The target is a DUF3850 domain-containing protein from Alphaproteobacteria.

Target sequence: MAREHDLKCWDVYWDAISNGEKTFEVRRDDRGFQKGDTLILKRWDRERNNFTRTISDNRPYELRRRIKYVLTGGQFGIEPGYVVLGLGR

Starting binder: GPENDTPEEKKEKEKLIAEIKKNLPKMSPAELEEALFPTKVSQDELRKIFKATKGNKKILKIVLSKVIVSKAKGLSVKKLQFLLEYVQQ

The two are predicted to dock like this:
Amino acid sequence: MAREHDLKCWDVYWDAISNGEKTFEVRRDDRGFQKGDTLILKRWDRERNNFTRTISDNRPYELRRRIKYVLTGGQFGIEPGYVVLGLGR
Amino acid sequence: GPENDTPEEKKEKEKLIAEIKKNLPKMSPAELEEALFPTKVSQDELRKIFKATKGNKKILKIVLSKVIVSKAKGLSVKKLQFLLEYVQQ
């Protein structure tokens, strides 16, 4: 069953994902990320130590991305216990 | 820049902007505000829009949608494609 994962995403990485330059996430696999799951990436403003929020209703800025591919760690110099998540719509 | 676009590039941009425009009516004010983020609209400009619309959500959606279309005209084809992806979800 496909799940949704709420994730804090640092502003510099969130911005790169939003403009299409970055199409992946590297995460500790603490929740069993699977192909077909959705990431809800919430923009974290590191300078203010808080989420970037809309003026209209004070909600965190979000990007939704589907996991299209999971590269399991323990290979290619990636730490065991981590995953590289290939992202799409 | 836009003055250097070929006729083919101008037509592709017009097509993308038209598709973006079709998707805006379904979006909430918060979603429209988020869609403006890649267009580099300043927080001061957003605050002026919110003040001028006096919190009327219907008027706010109309104004934010018009700003998105206006700002989209200054975007590259690549950035327009990513904006279209966002508004289609």

All structures and binding changes here were predicted by computation rather than measured.

The first variant made two swaps in the binder, E34->V in helix 2 and K40->L in a loop. Neither old residue had dependable contacts, because the starting design could not be placed reliably on the target. The modelled interface improved greatly, and this variant became the incumbent, the design on which further swaps were made. V34 grazed the target's Y61, E62 and L63, while L40 found no lasting partner. A small nonpolar side chain may suit that patch better than an acid beside E62, though either swap could have helped.

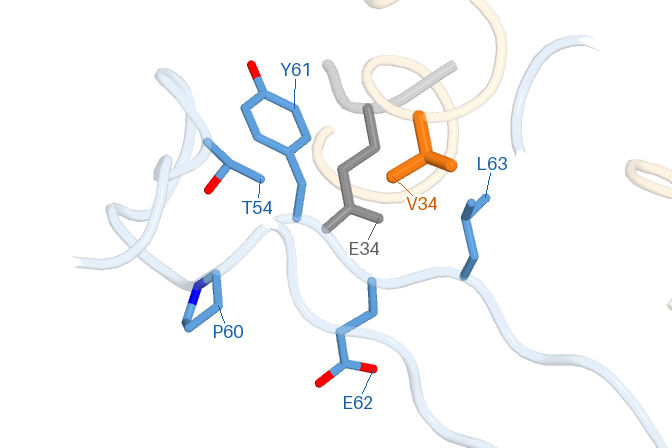
E34->V near the target's Y61, E62 and L63, with the old side chain gray, the new one orange and target residues blue. Each close-up shows one of several predicted models, with close polar atoms joined by dashes; the discussion ignores those that don't recur across predictions.

Next came F37->I and E85->Y. F37, in helix 2, had rested against the target's R43, T52 and Y61, and E85, in helix 5, had just reached its R89. The modelled interface deteriorated sharply, leaving no trustworthy pose. Isoleucine may have been a poor substitute for a broad ring, or the acid near R89 may have been missed.

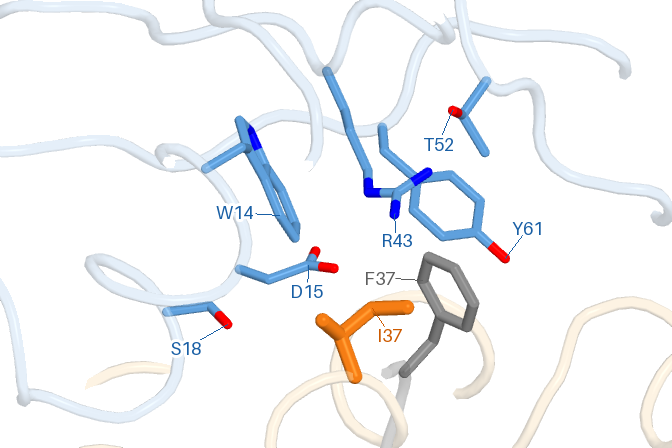
F37->I beside the target's R43, T52 and Y61.

K79->D and F82->L both altered helix 5. K79 had hydrogen-bonded to the backbone of the target's N19, and F82 had covered its S18, N19, G20 and R89. This pair made the modelled interface deteriorate. D79 held no contact and L82 only brushed N19 and G20, suggesting that leucine was too small for this surface.

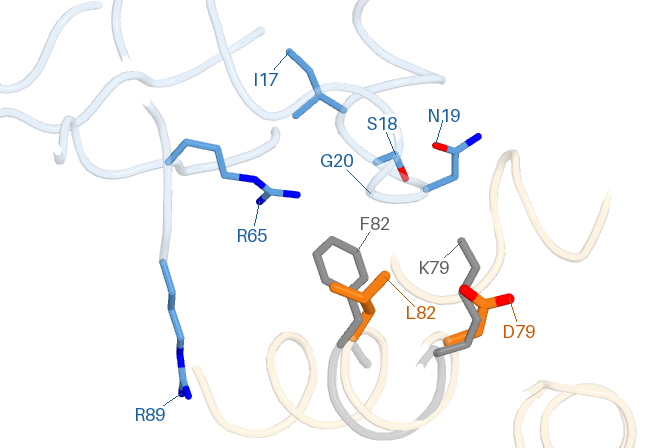
F82->L and K79->D near the target's N19, G20 and R89.

Another variant combined F37->W, P38->R and F50->L. On the target, F37 had touched R43, T52 and Y61, P38 had met W14 and D15, and helix 3's F50 had lain against I55 and S56. A large deterioration of the modelled interface followed. No reliable pose remained, perhaps because two enlarged neighbours crowded helix 2.

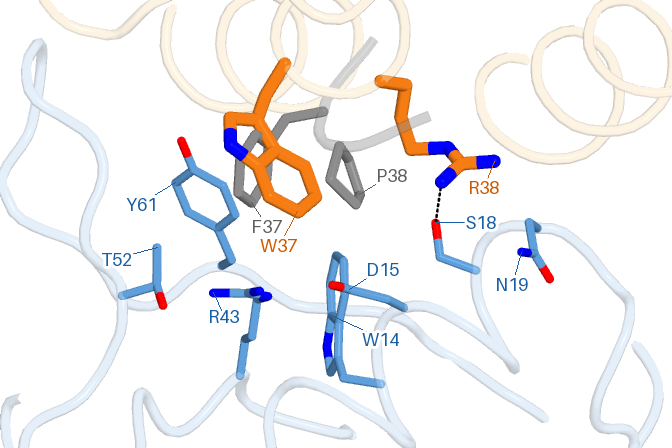
F37->W and P38->R by the target's W14, D15, R43 and Y61.

V34->N, K79->Q and F82->M replaced the valine near the target's Y61 and two residues touching its N19. The modelled interface deteriorated. N34 hydrogen-bonded to the backbone of the target's E62, M82 kept most of the ring's partners, and Q79 lost hold of N19. With gains and losses mixed, the contacts gave no clear explanation.

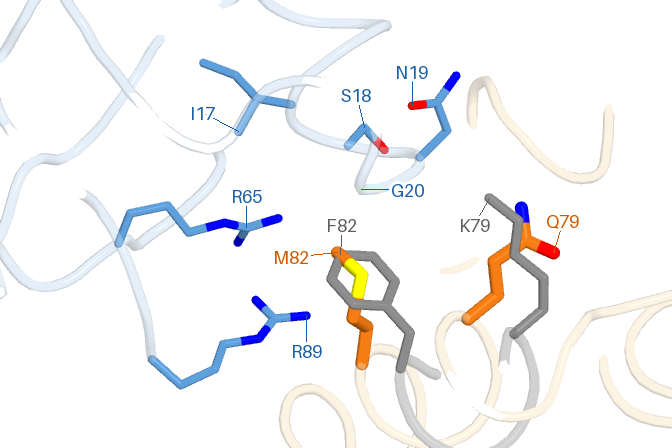
F82->M and K79->Q near the target's N19, G20 and R89.

P29->V and P38->Q removed two prolines from helix 2, one skimming the target's S56 and the other against its W14 and D15. The modelled interface improved, and both swaps joined the incumbent. V29 settled against S56 and Q38 against the target's W14 and S18. The binder's A30, E33 and V34 gained packing on the target's T54 or Y61, although hydrogen bonds to S56 disappeared. Proline constrains the backbone, so its removal plausibly let the helix seat better.

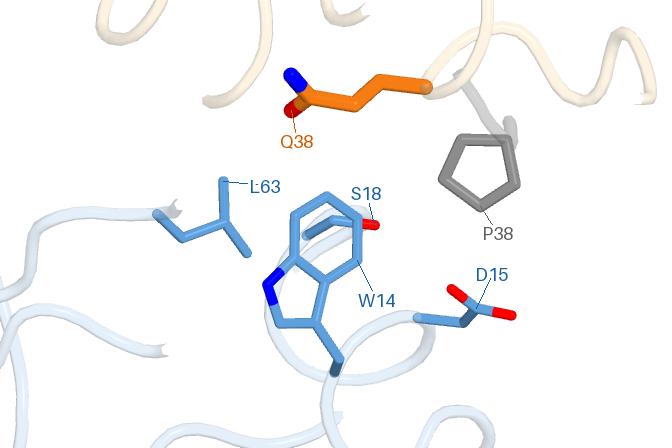
P38->Q beside the target's W14, D15 and S18.

Q38->V and Q43->E followed. Q38 had contacted the target's W14 and S18, while Q43, in helix 3, had packed against its T52 and Y61 and hydrogen-bonded to Y61 and the R53 backbone. Here the modelled interface deteriorated badly. V38 scarcely reached its partners, and E43 formed a salt bridge with the target's R48 but sat near its acidic D45. Repulsion and the loss of glutamine's hydrogen-bond donor may have outweighed that bridge.

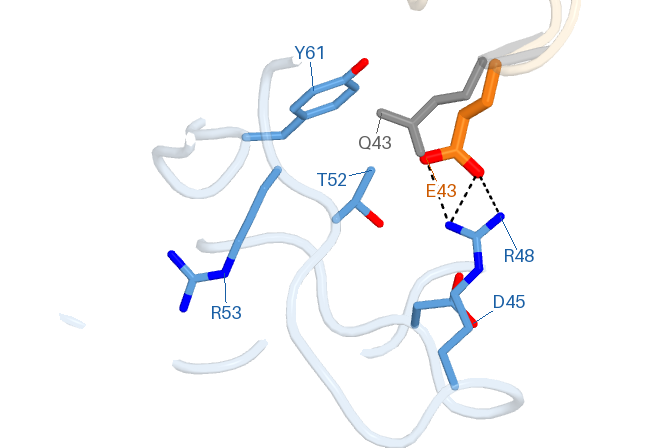
Q43->E among the target's D45, R48, R53 and Y61.

F37->W, F50->Y and Q88->W enlarged three side chains. F37 now lay against the target's W14, R43 and Y61, F50 against its I55 and S56, and Q88 at the edge of its R89. The deterioration of the modelled interface was severe, with no credible pose. Both variants carrying W37 had ended this way, hinting that tryptophan did not fit, though it was never tested alone.

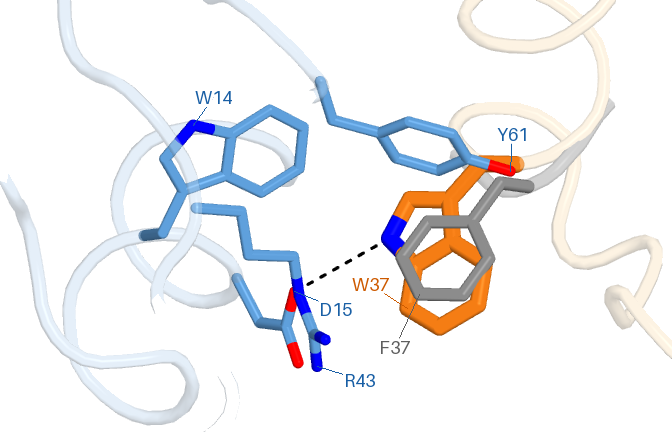
F37->W beside the target's W14, R43 and Y61.

F50->Y was then paired with K79->Q, changing residues that touched the target's I55 and S56, and its N19, respectively. The modelled interface was essentially unchanged, so the incumbent stayed. Y50 kept both partners while Q79 had none. Apparently the added hydroxyl was tolerated and the lysine's contact mattered little.

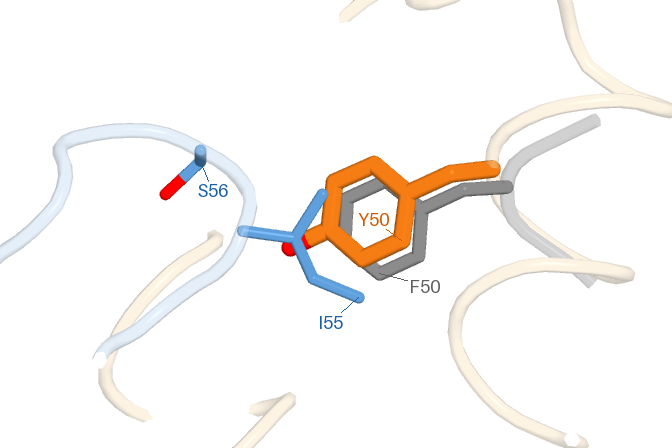
F50->Y next to the target's I55 and S56.

V34->L, F82->I and E85->R came together. On the target, V34 had touched Y61, F82 had met G20 and R65, and E85 had leaned on R89. The modelled interface deteriorated steeply. L34 additionally reached the target's W14, but I82 packed only against its N19, and R85 put a positive charge beside R89. Repulsion and the missing ring were both likely costs.

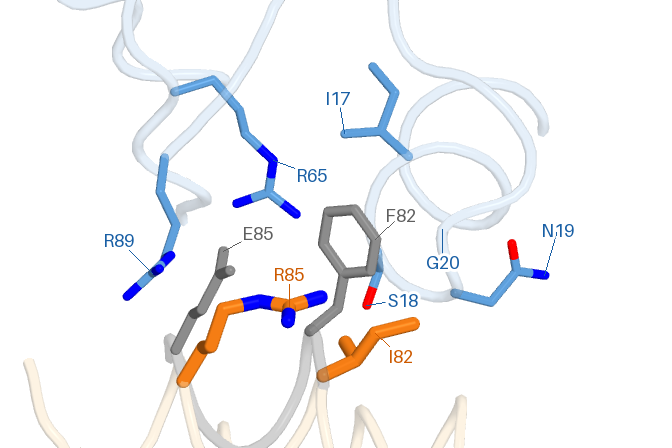
F82->I and E85->R near the target's N19, R65 and R89.

E33->I and V34->R changed two neighbours resting on the target's Y61. E33 had also packed against its T54 and I55, hydrogen-bonding to Y61 and the I55 backbone. The modelled interface deteriorated greatly, and the binder's placement became uncertain. Isoleucine's side chain cannot make those bonds, and arginine may have been too bulky next door.

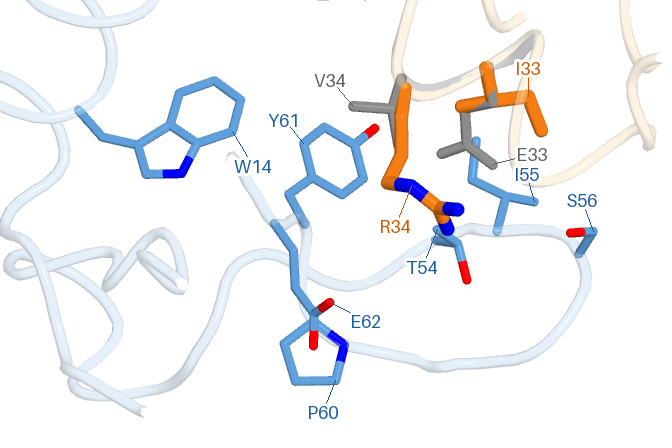
E33->I and V34->R overlaid on the incumbent's pose, by the target's T54, I55 and Y61.

In helix 5, K78->R, Q81->D and E85->D were tried together. K78 had hydrogen-bonded to the backbone of the target's G20, Q81 had lacked a regular partner, and E85 had touched the target's R89. The modelled interface improved, and all three swaps entered the incumbent. R78 still lay against G20, without the hydrogen bond, while D81 and D85 each formed a salt bridge with R89. Two acids a helical turn apart, sharing one arginine, probably explained the gain, though no swap was isolated.

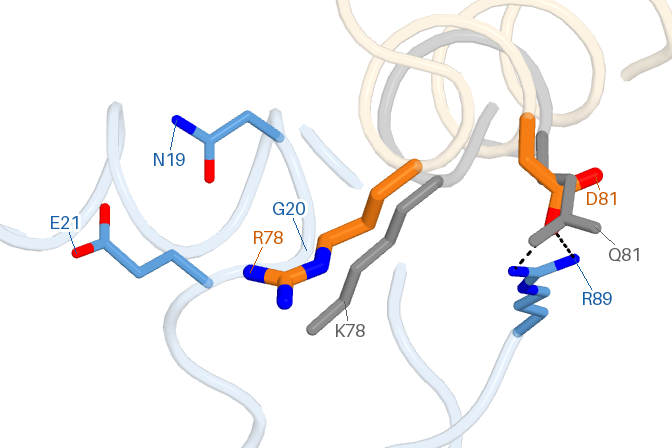
K78->R and Q81->D near the target's G20 and R89.

E33->K and F82->G altered the glutamate bonded to the target's I55 and Y61 and the ring spanning its N19, G20, R65 and R89. The modelled interface suffered a major deterioration, and no dependable pose emerged. Lysine cannot accept hydrogen bonds as glutamate does, and glycine has no side chain to pack, so two anchors may have gone at once.

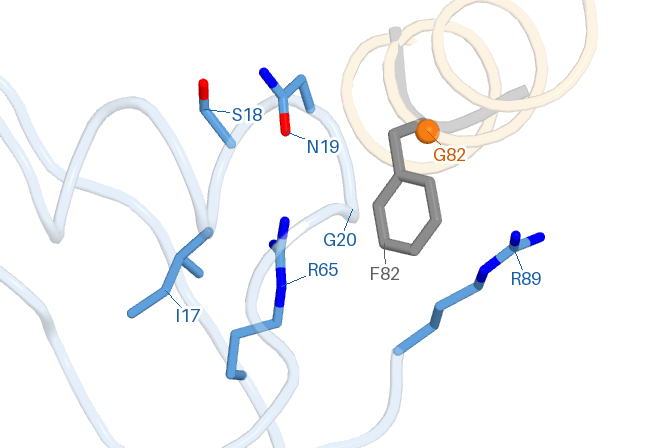
F82->G overlaid on the incumbent's pose, near the target's N19, G20, R65 and R89.

V34->L and R78->L replaced residues contacting the target's Y61 and G20, respectively. With these, the modelled interface deteriorated. L34 retained Y61, but L78 lost G20, and packing on the target's T54 and S18 vanished. Those two contacts had also gone in the earlier L34 variant, suggesting that leucine nudged helix 2 aside.

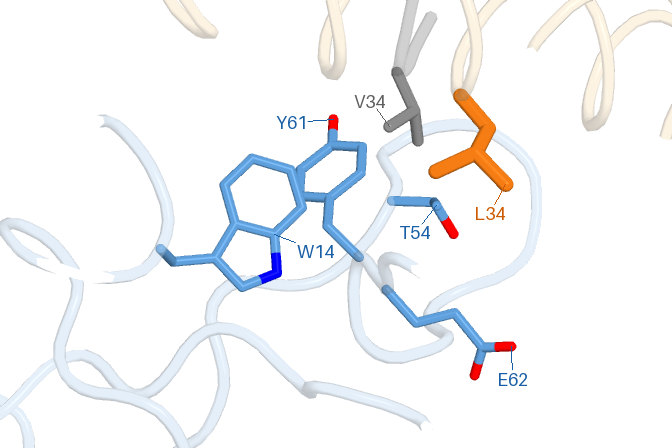
V34->L beside the target's W14, T54 and Y61.

Q38->L, T39->S and F82->R made up another variant. Q38 had touched the target's W14 and S18, T39 nothing consistently, and F82 the target's N19, G20, R65 and R89. The modelled interface deteriorated heavily. L38 kept only W14, S39 stayed uninvolved, and R82 sat close to R89, where like charges presumably repelled.

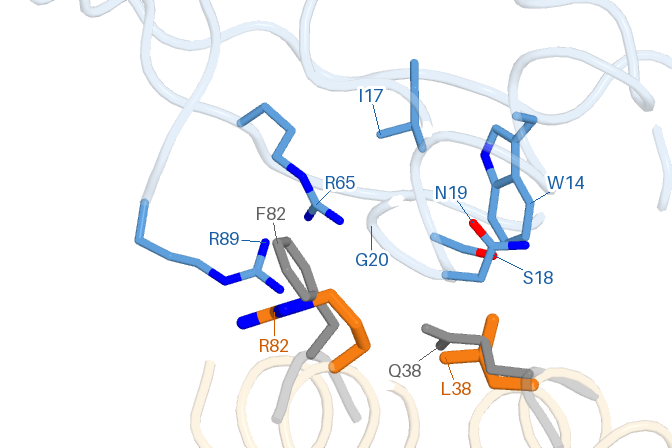
F82->R and Q38->L with the target's W14, S18, G20 and R89.

F37->V, F50->L and F82->Y exchanged three phenylalanines, which had covered the target's patches around R43, I55 and G20, respectively. The result was a deterioration of the modelled interface. Y82 kept the same partners, whereas V37 traded R43 for the target's D15 and L50 lost the target's S56. The binder's E33 and Q43 also lost hydrogen bonds, so the two smaller side chains seemed the likelier cause.

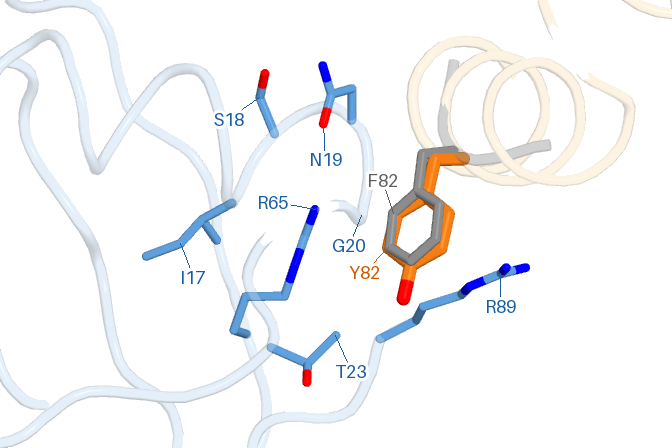
F82->Y among the target's N19, G20, R65 and R89.

The best design overall carried P29->V, E34->V, P38->Q, K40->L, K78->R, Q81->D and E85->D. Its modelled interface was confidently placed and greatly improved over the start.

Final binder: GPENDTPEEKKEKEKLIAEIKKNLPKMSVAELEVALFQTLVSQDELRKIFKATKGNKKILKIVLSKVIVSKAKGLSVRKLDFLLDYVQQ

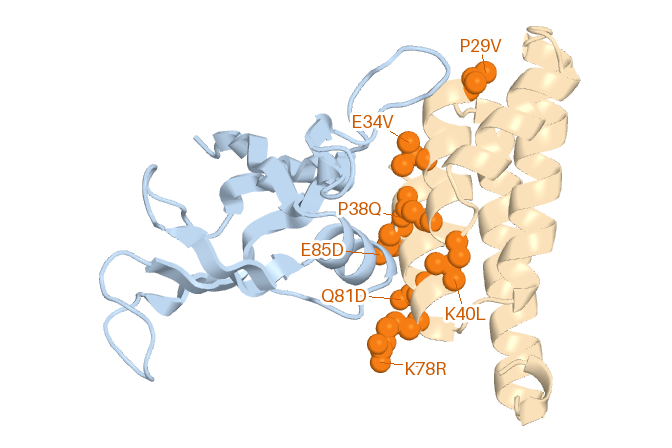
The final complex, with the target pale blue, the binder pale orange and side chains changed from the start as orange spheres.

For this target, the predictions favor a binder that surrounds the target's Y61 and the nearby loop. That means a hydrogen-bonding glutamate at binder position 33, a compact valine at 34, phenylalanine at 37 and a neutral glutamine at 43. They also favor glutamine at 38 against the target's W14 and S18, and an aromatic ring at 50 over its I55 and S56. On helix 5, they favor a long basic residue at 78 by the target's G20, phenylalanine at 82 across its N19, G20 and R65, and aspartates at 81 and 85 facing its R89.

The predictions disfavor positive charges beside the target's R89 and, on the binder, an acid at 43, bulky residues at 34, tryptophan at 37, and losing E33 or the rings at 37 and 82. Because every variant combined swaps, each of these preferences remains an inference.